Designing a minibinder against a DUF4351 domain-containing protein

The target, a DUF4351 domain-containing protein from Leptolyngbya sp. NIES-2104: MLGLDFNQEPRAIREAKEEGREEGREVEAIAFVTRLLDRRLGQELSESLRSRLSTLPLPLLEDLGEALLDFTTVSDLEQWLAEHS

The starting binder, 93 residues long: SRLRDLLRYIRELQRFFANRKTIDAIIAQSRFLKRLADEHADSEAGRVFRQFFFLIELADDFSPGERDVFIRIGEKLLRRAHRLLEREIRASQ

Backbone model:
């Protein structure tokens, strides 16, 4: 039988699992915020802007998700990114 | 008193919104939420509440990861609307 200890994982394995979960949340947050921006601005974002969004940490993506609801133009997004990057 | 009624409702939404079991019920109430936002469009708090409805429009079919992001953003919006309402009510005294 597998002798796995589900109660105490090696530290390296636990850290790798936590990193994987965080990367998944960041990927989902980028996708969700991009959909909000596409809908809010009425156009698809340029590849340059999409690339900048993919570099934002999760807390900033969540802050952007709240802020974008007040955007009316792509310039508003660019200004926000300049202030928070 | 209209502002106090809205404040009471937003407090209820905050309680329900933080409970993952009731998020789908909030999404199902999107028509009511839109009507409530339109009724208060002349206040800053109502305007923020209308932005919450825009978020709800995307909630037809959330993945688990999108649900977590939706919850975090929605909590920020409701908390902001709550603070704005309290200020507006104090200013009207």
């Amino acid at each position: 039988m597998l002798g796995l200890d589900f109660n105490q994982e090696p530290r390296a394995i636990r850290e790798a699992k936590e990193e994987g979960r965080e990367e998944g949340r960041e990927v989902e947050a980028i996708a969700f915020v991009t959909r909000l921006l596409d809908r809010r601005l009425g156009q698809e974002l340029s590849e340059s802007l999409r690339s900048r969004l993919s570099t934002l940490p999760l807390p900033l993506l969540e802050d952007l998700g709240e802020a974008l609801l007040d955007f009316t133009t792509v310039s508003d997004l660019e200004q926000w990114l300049a202030e928070h990057s | 008193s209209r502002l106090r009624d809205l404040l009471r409702y937003i407090r209820e939404l905050q309680r329900f919104f933080a409970n993952r079991k009731t998020i789908d019920a909030i999404i199902a109430q999107s028509r009511f939420l839109k009507r409530l936002a339109d009724e208060h469009a002349d206040s800053e708090a109502g305007r923020v509440f209308r932005q919450f409805f825009f978020l709800i429009e995307l909630a037809d079919d959330f993945s688990p990861g999108e649900r977590d992001v939706f919850i975090r953003i929605g909590e920020k919006l409701l908390r902001r609307a709550h603070r704005l309402l309290e200020r507006e009510i104090r200013a009207s005294q």

The site is helical. Target F32, L36 and L69 offer hydrophobic surface, bordered by basic R35, R39 and R40 and acidic E28, E62, D63, E66 and D70. The binder meets it with helix 3, helix 4 and the loop between them. All structures here are computed, and every binding outcome is a prediction drawn from the modeled interface, not a measurement.

Each candidate carries one or more replacements in the binder and is compared with the parent, the best design so far. Residues belong to the binder unless marked as the target's.

Q: What does Q51R do?

A: Predicted binding is unchanged. In helix 3, arginine trades glutamine's hydrogen bond to the backbone of target L69 for a salt bridge with target D70. Binder R80 loses its own bridge to that aspartate, so gains and losses may cancel. The parent stays.

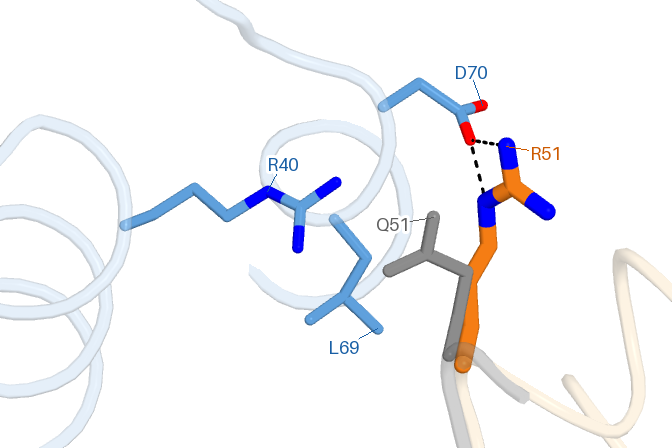
Q51R near target R40, L69 and D70, with the old side chain gray, the new one orange and target residues blue. Throughout, dashed lines are the polar contacts of just the one model drawn; the description keeps to bonds found in a majority of the models.

Q: How does E66R+R72K+R80E fare?

A: It is predicted to weaken binding and is dropped. In the parent, these helix 4 residues form salt bridges with target R35, E62 and D70, respectively. The candidate cannot be placed reliably, but its two charge reversals would plausibly turn attraction into repulsion.

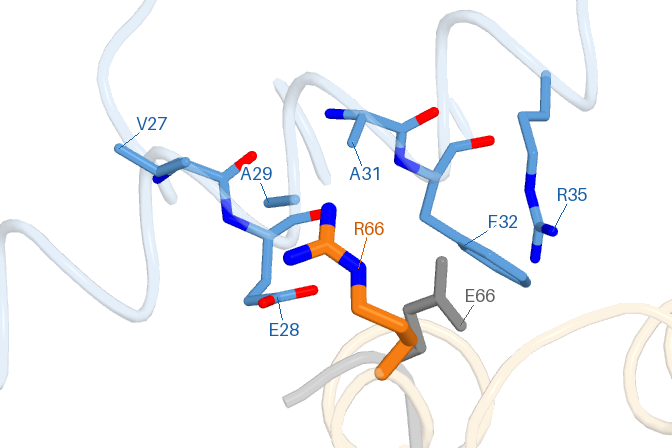
E66R, laid onto the parent's pose, near target E28, F32 and R35.

Q: What about Q51R+F52Y+G74A?

A: Predicted binding is improved, and this becomes the parent. R51 again pairs with target D70, and binder E66 gains a hydrogen bond to the backbone of target F32. Since Q51R alone is neutral, the other replacements probably contribute, although neither keeps contact with the target. Alanine suits a helix better than glycine and may steady helix 4.

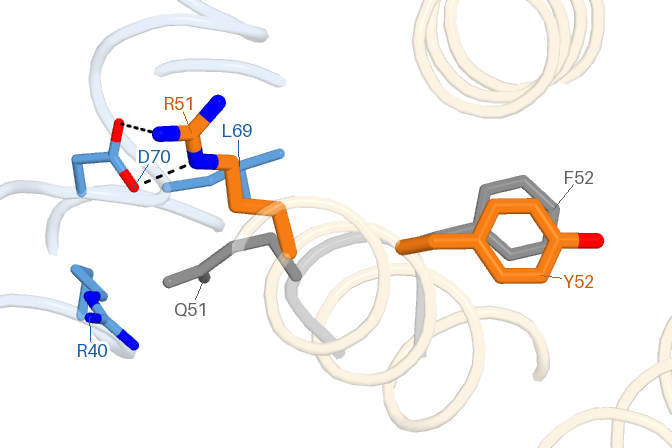
Q51R and F52Y with target R40, L69 and D70.

Q: What happens with R51K+F54V?

A: The pair is predicted to boost binding greatly and is carried forward. Lysine keeps the bridge to target D70. F54 lies against target R40 and L69, whereas the smaller valine meets only L69. Helix 3 seems to resettle: binder L55 moves from target F32 and L36 to L69, while binder L58 gains contact with target R40 and a backbone hydrogen bond to target R39.

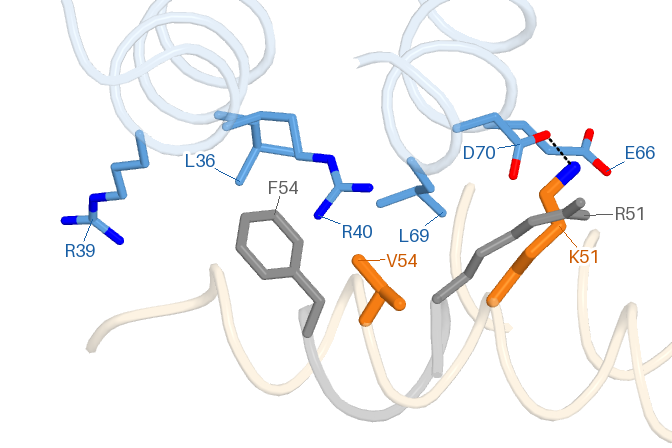
R51K and F54V with target R39, R40, L69 and D70.

Q: What does K51R do here?

A: Predicted binding holds level, so K51 stays. Either basic side chain lies against target L69 and pairs with target D70. Because undoing the lysine costs nothing evident, F54V is the likely source of the previous gain, perhaps by relieving crowding.

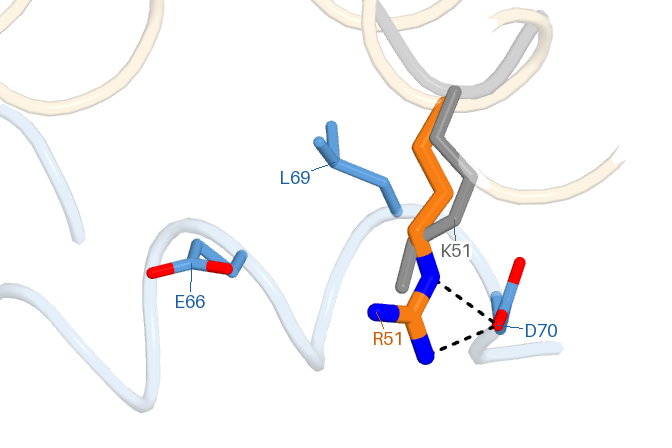
K51R beside target L69 and D70.

Q: How does F70W+L77F fare?

A: It is predicted to diminish binding sharply and is set aside. In helix 4, W70 still meets target F32, and F77 adds target L69 to its contact with target E66. However, binder L58 loses its hydrogen bond to target R39 and its contact with target R40. The added bulk may disturb the seating of helix 3, though neither replacement can be singled out.

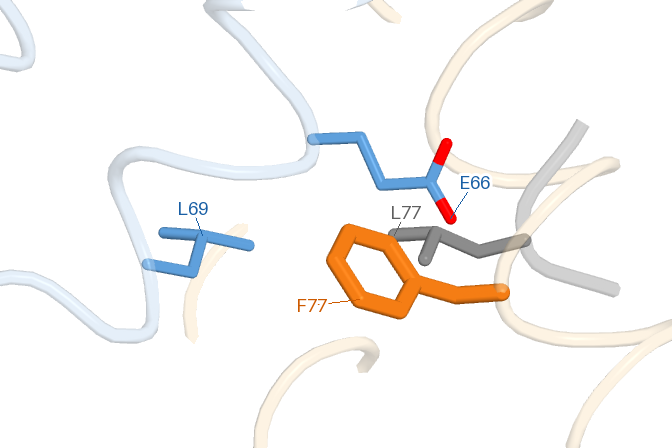
L77F beside target E66 and L69.

Q: What about L58E+F62Y+I73F?

A: Predicted binding is greatly reduced, and the parent stands. E58 forms a salt bridge with target R40 but gives up leucine's side-chain contacts and backbone hydrogen bond at target R39. In the loop, Y62 stays against target F32. F73 reaches further, to target V33 and E62, while binder K76 loses its bridge to target E66. The new contacts apparently fail to repay the disruption.

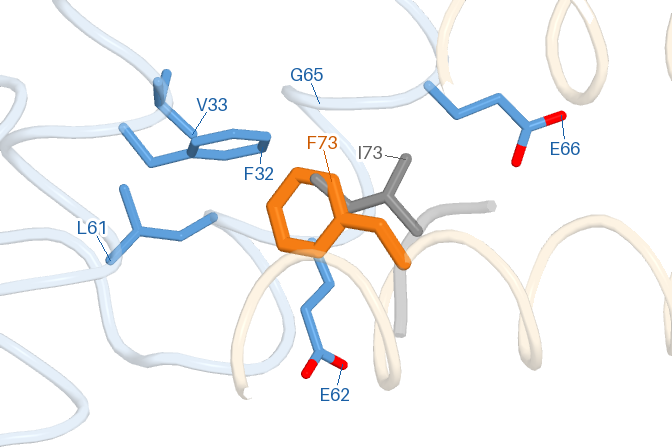
I73F among target F32, V33, E62 and G65.

Q: What happens with K76Y?

A: This replacement is predicted to weaken binding severely and is discarded. K76, in helix 4, forms salt bridges with target D63 and E66. The model finds no dependable placement for the candidate, but an uncharged ring cannot form those bridges, which suggests that this acidic patch wants a positive partner.

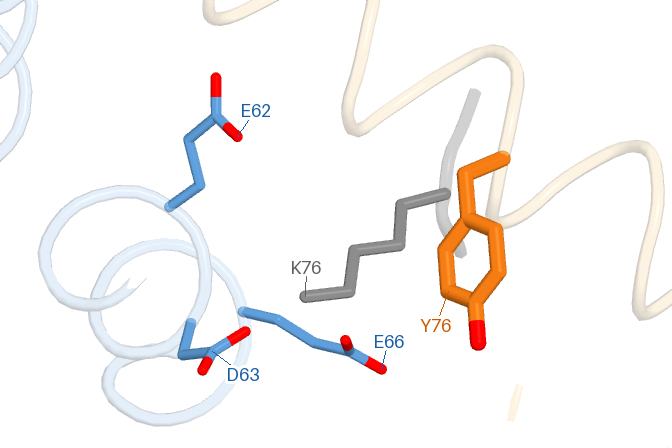
K76Y near target E62, D63 and E66.

Q: How does A59G+F62L+R72M fare?

A: Predicted binding is much reduced, so the parent stays. In the loop, glycine loses alanine's faint contact with target R39, and L62 still meets target F32. M72 remains against target E62 without arginine's salt bridge. A floppier loop or the lost charge could contribute, but the effects cannot be separated.

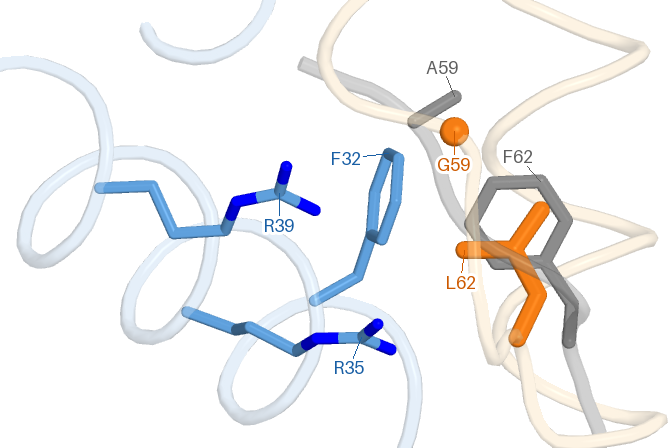
F62L and A59G with target F32, R35 and R39.

Q: What about L55K+F62Y?

A: The pair is predicted to diminish binding greatly and is dropped. In the parent, L55 rests against target L69 and F62 against target F32. The candidate's position on the target is uncertain. Adding a charge and a hydroxyl at hydrophobic contacts may be costly, since both would have to shed water.

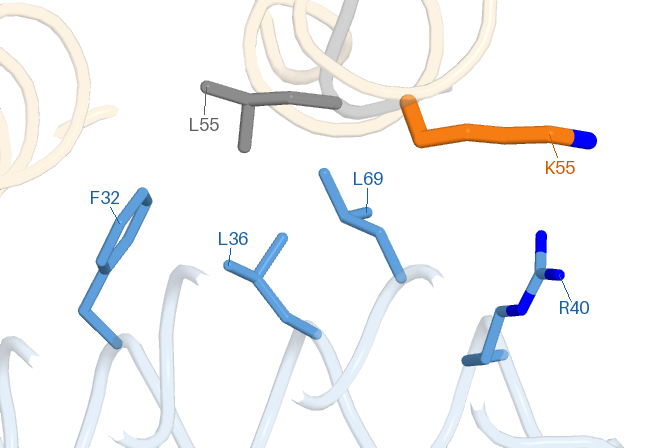
L55K near target F32, L36 and L69.

Q: What does V69F do?

A: Predicted binding is unchanged, and V69 stays. This helix 4 valine touches target A29 and F32. The ring keeps both and extends to target L58, L61 and E62, while binder R72 loses some contact with target E62. There seems to be room here, but no reward for filling it.

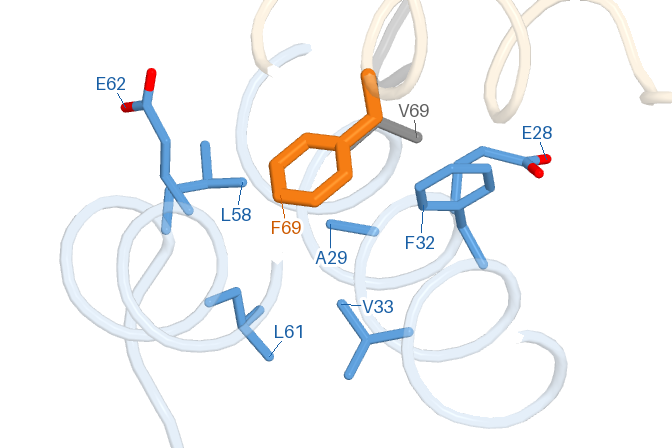
V69F among target A29, F32, L58, L61 and E62.

Q: What happens with F70M+R72A+L77V?

A: Predicted binding stays about the same, as does the parent. M70 and V77 retain their contacts with target F32 and E66, respectively, though binder L58 lets go of target R39 and R40. A72 only grazes target E62, but binder K76 takes up a salt bridge to it, perhaps covering for the missing arginine.

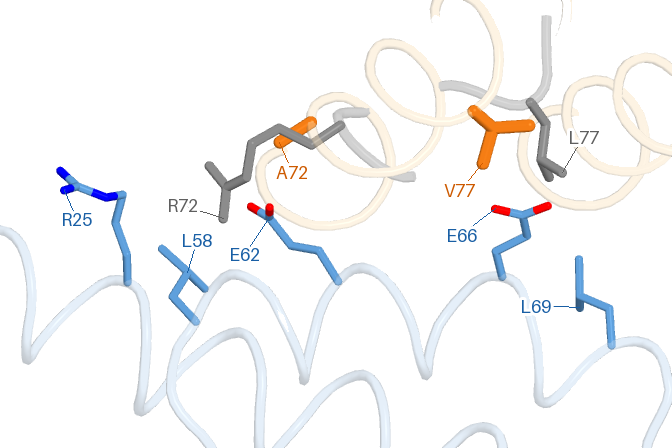
R72A and L77V with target E62, E66 and L69.

Q: How does D60L fare?

A: It is predicted to strengthen binding and becomes the parent. This loop position exchanges a salt bridge with target R39 for a backbone hydrogen bond to the same arginine. Exposed salt bridges often contribute little because water competes for both charges, and leucine may let the loop sit more favorably.

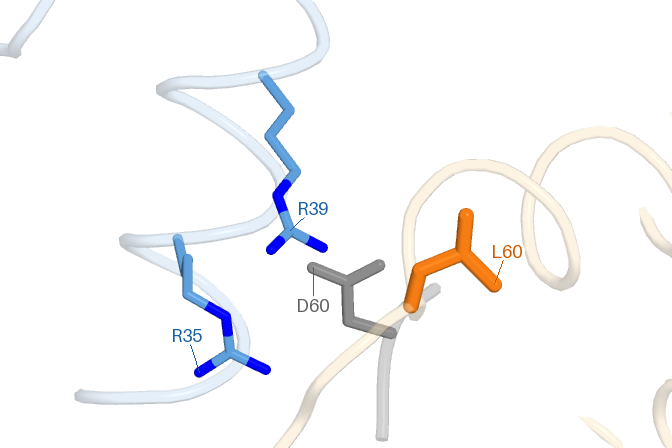
D60L beside target R35 and R39.

Q: What about I73L?

A: Predicted binding is reduced, so I73 stays. Leucine keeps the contacts with target F32 and G65 and adds target E66. Elsewhere, contact fades between binder A59 and target F32, and between binder K51 and target D70. Isoleucine branches closer to the backbone, and that shape may seat helix 4 better.

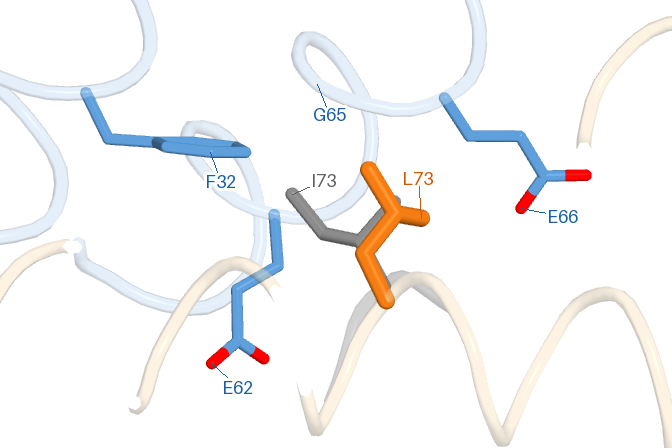
I73L among target F32, G65 and E66.

Q: What does L60F+I73V do?

A: Predicted binding shows no clear change, and the parent is kept. F60 merely brushes target R39 and loses the backbone hydrogen bond, but binder D61 gains a salt bridge there. V73 leaves target F32 and lies against target E62, G65 and E66. Valine shares isoleucine's branching, which may explain the tolerance.

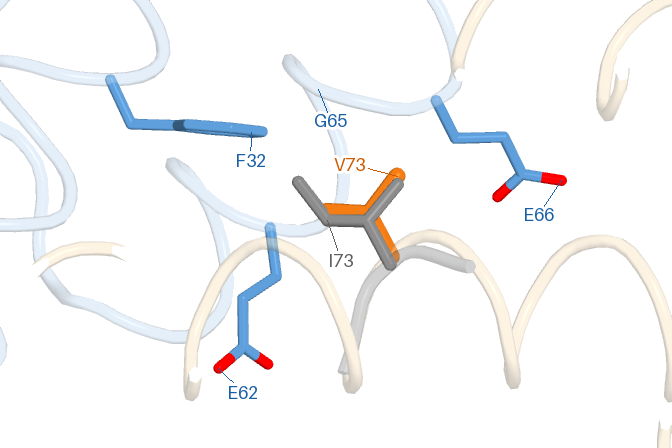
I73V among target F32, E62, G65 and E66.

Q: What happens with F62I?

A: It is predicted to boost binding and is carried forward. Phenylalanine lies against target F32, whereas isoleucine only skims target F32 and R35. Binder L60 gains a backbone hydrogen bond to target R35, and binder L77 reaches target L69. Removing the ring may let the loop settle, although F62L, tried alongside other replacements, gives no evidence that smaller size is enough.

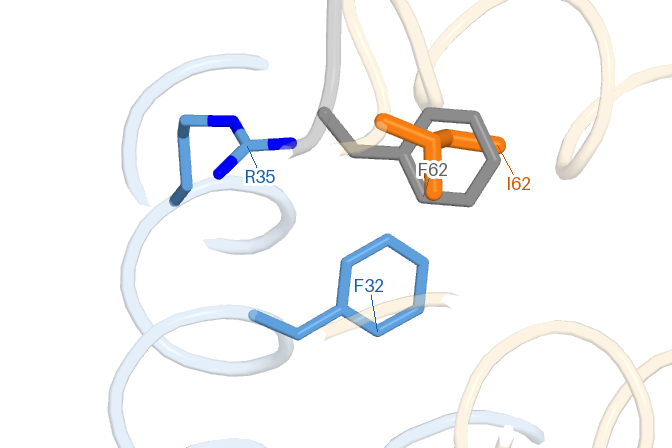
F62I beside target F32 and R35.

Q: How does E66D+V69A fare?

A: Predicted binding is reduced, and the parent stands. The shorter side chains keep their main partners: D66 still meets target F32 and pairs with target R35, and A69 touches target A29 and F32. However, binder L60 loses its hydrogen bond to target R35, and binder D68 comes near the like-charged target E28. Either change could contribute.

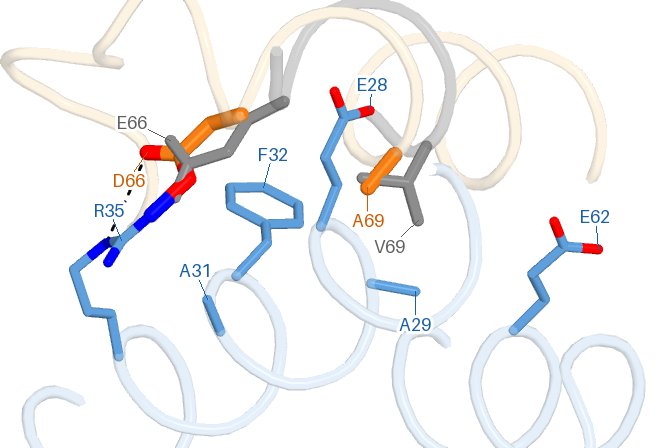
E66D and V69A with target E28, A29, F32 and R35.

Q: What about E66D alone?

A: It is predicted to weaken binding, so E66 stays. The salt bridge to target R35 survives, but binder L60 loses its backbone hydrogen bonds to target R35 and R39. Glutamate's extra length may hold R35 where the loop can also reach it. This replacement could account for the previous loss without V69A.

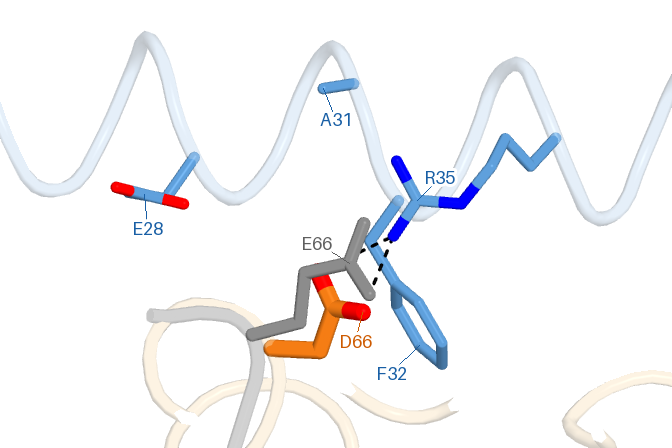
E66D near target E28, F32 and R35.

Q: What does K51R+D68P do?

A: Predicted binding is unchanged, and the parent is kept. R51 preserves the salt bridge to target D70 but loses lysine's close fit against target L69 and D70. Position 68 has no lasting target contact as either residue. Proline is probably tolerated because it sits near the start of helix 4.

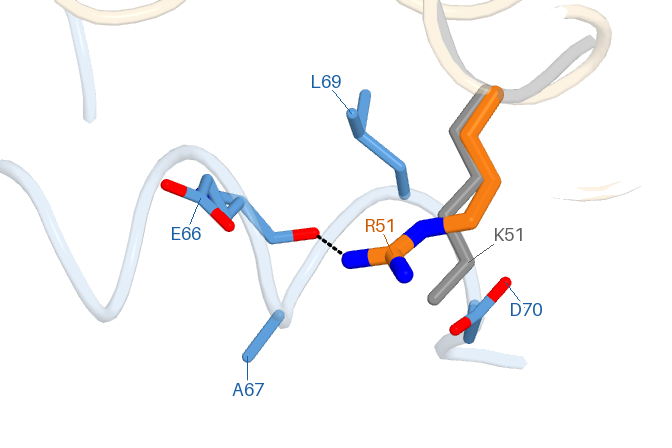
K51R beside target L69 and D70.

The best design overall carries Q51K+F52Y+F54V+D60L+F62I+G74A. Its interface is modeled with confidence, and its predicted binding is greatly improved over the start.

Its sequence: SRLRDLLRYIRELQRFFANRKTIDAIIAQSRFLKRLADEHADSEAGRVFRKYFVLIELALDISPGERDVFIRIAEKLLRRAHRLLEREIRASQ

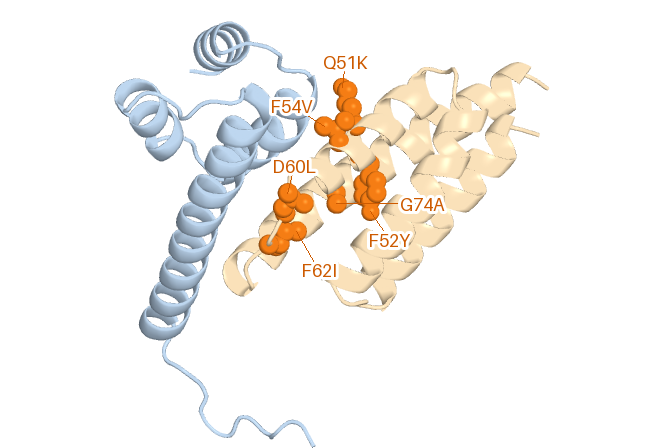
The final complex, with the target pale blue, the binder pale orange and side chains that differ from the start as orange spheres.

For this target, the predictions favor hydrophobic side chains of modest size at the center. Binder V54, L55 and L77 cover target L69, while A59, V69, F70 and I73 surround target F32. Valine appears preferable to phenylalanine at binder position 54, and isoleucine is favored over phenylalanine at 62 and over leucine at 73. Binder L58 and L60 offer backbone hydrogen bonds to target R39, with L60 also reaching target R35.

Around the edge, the predictions favor matched charges: binder K76 at target D63 and E66, lysine or arginine at binder position 51 facing target D70, and the full length of binder E66 for target R35. Binder R72 and R80 pair with target E62 and E66, though R72 appears replaceable in some combinations.

The predictions argue against K76Y and E66D and, less firmly because these changes come in groups, against reversing edge charges, putting charge at binder positions 55 or 58, or adding aromatic bulk at 70, 73 and 77. An extra contact or salt bridge is not in itself a reason to expect stronger binding.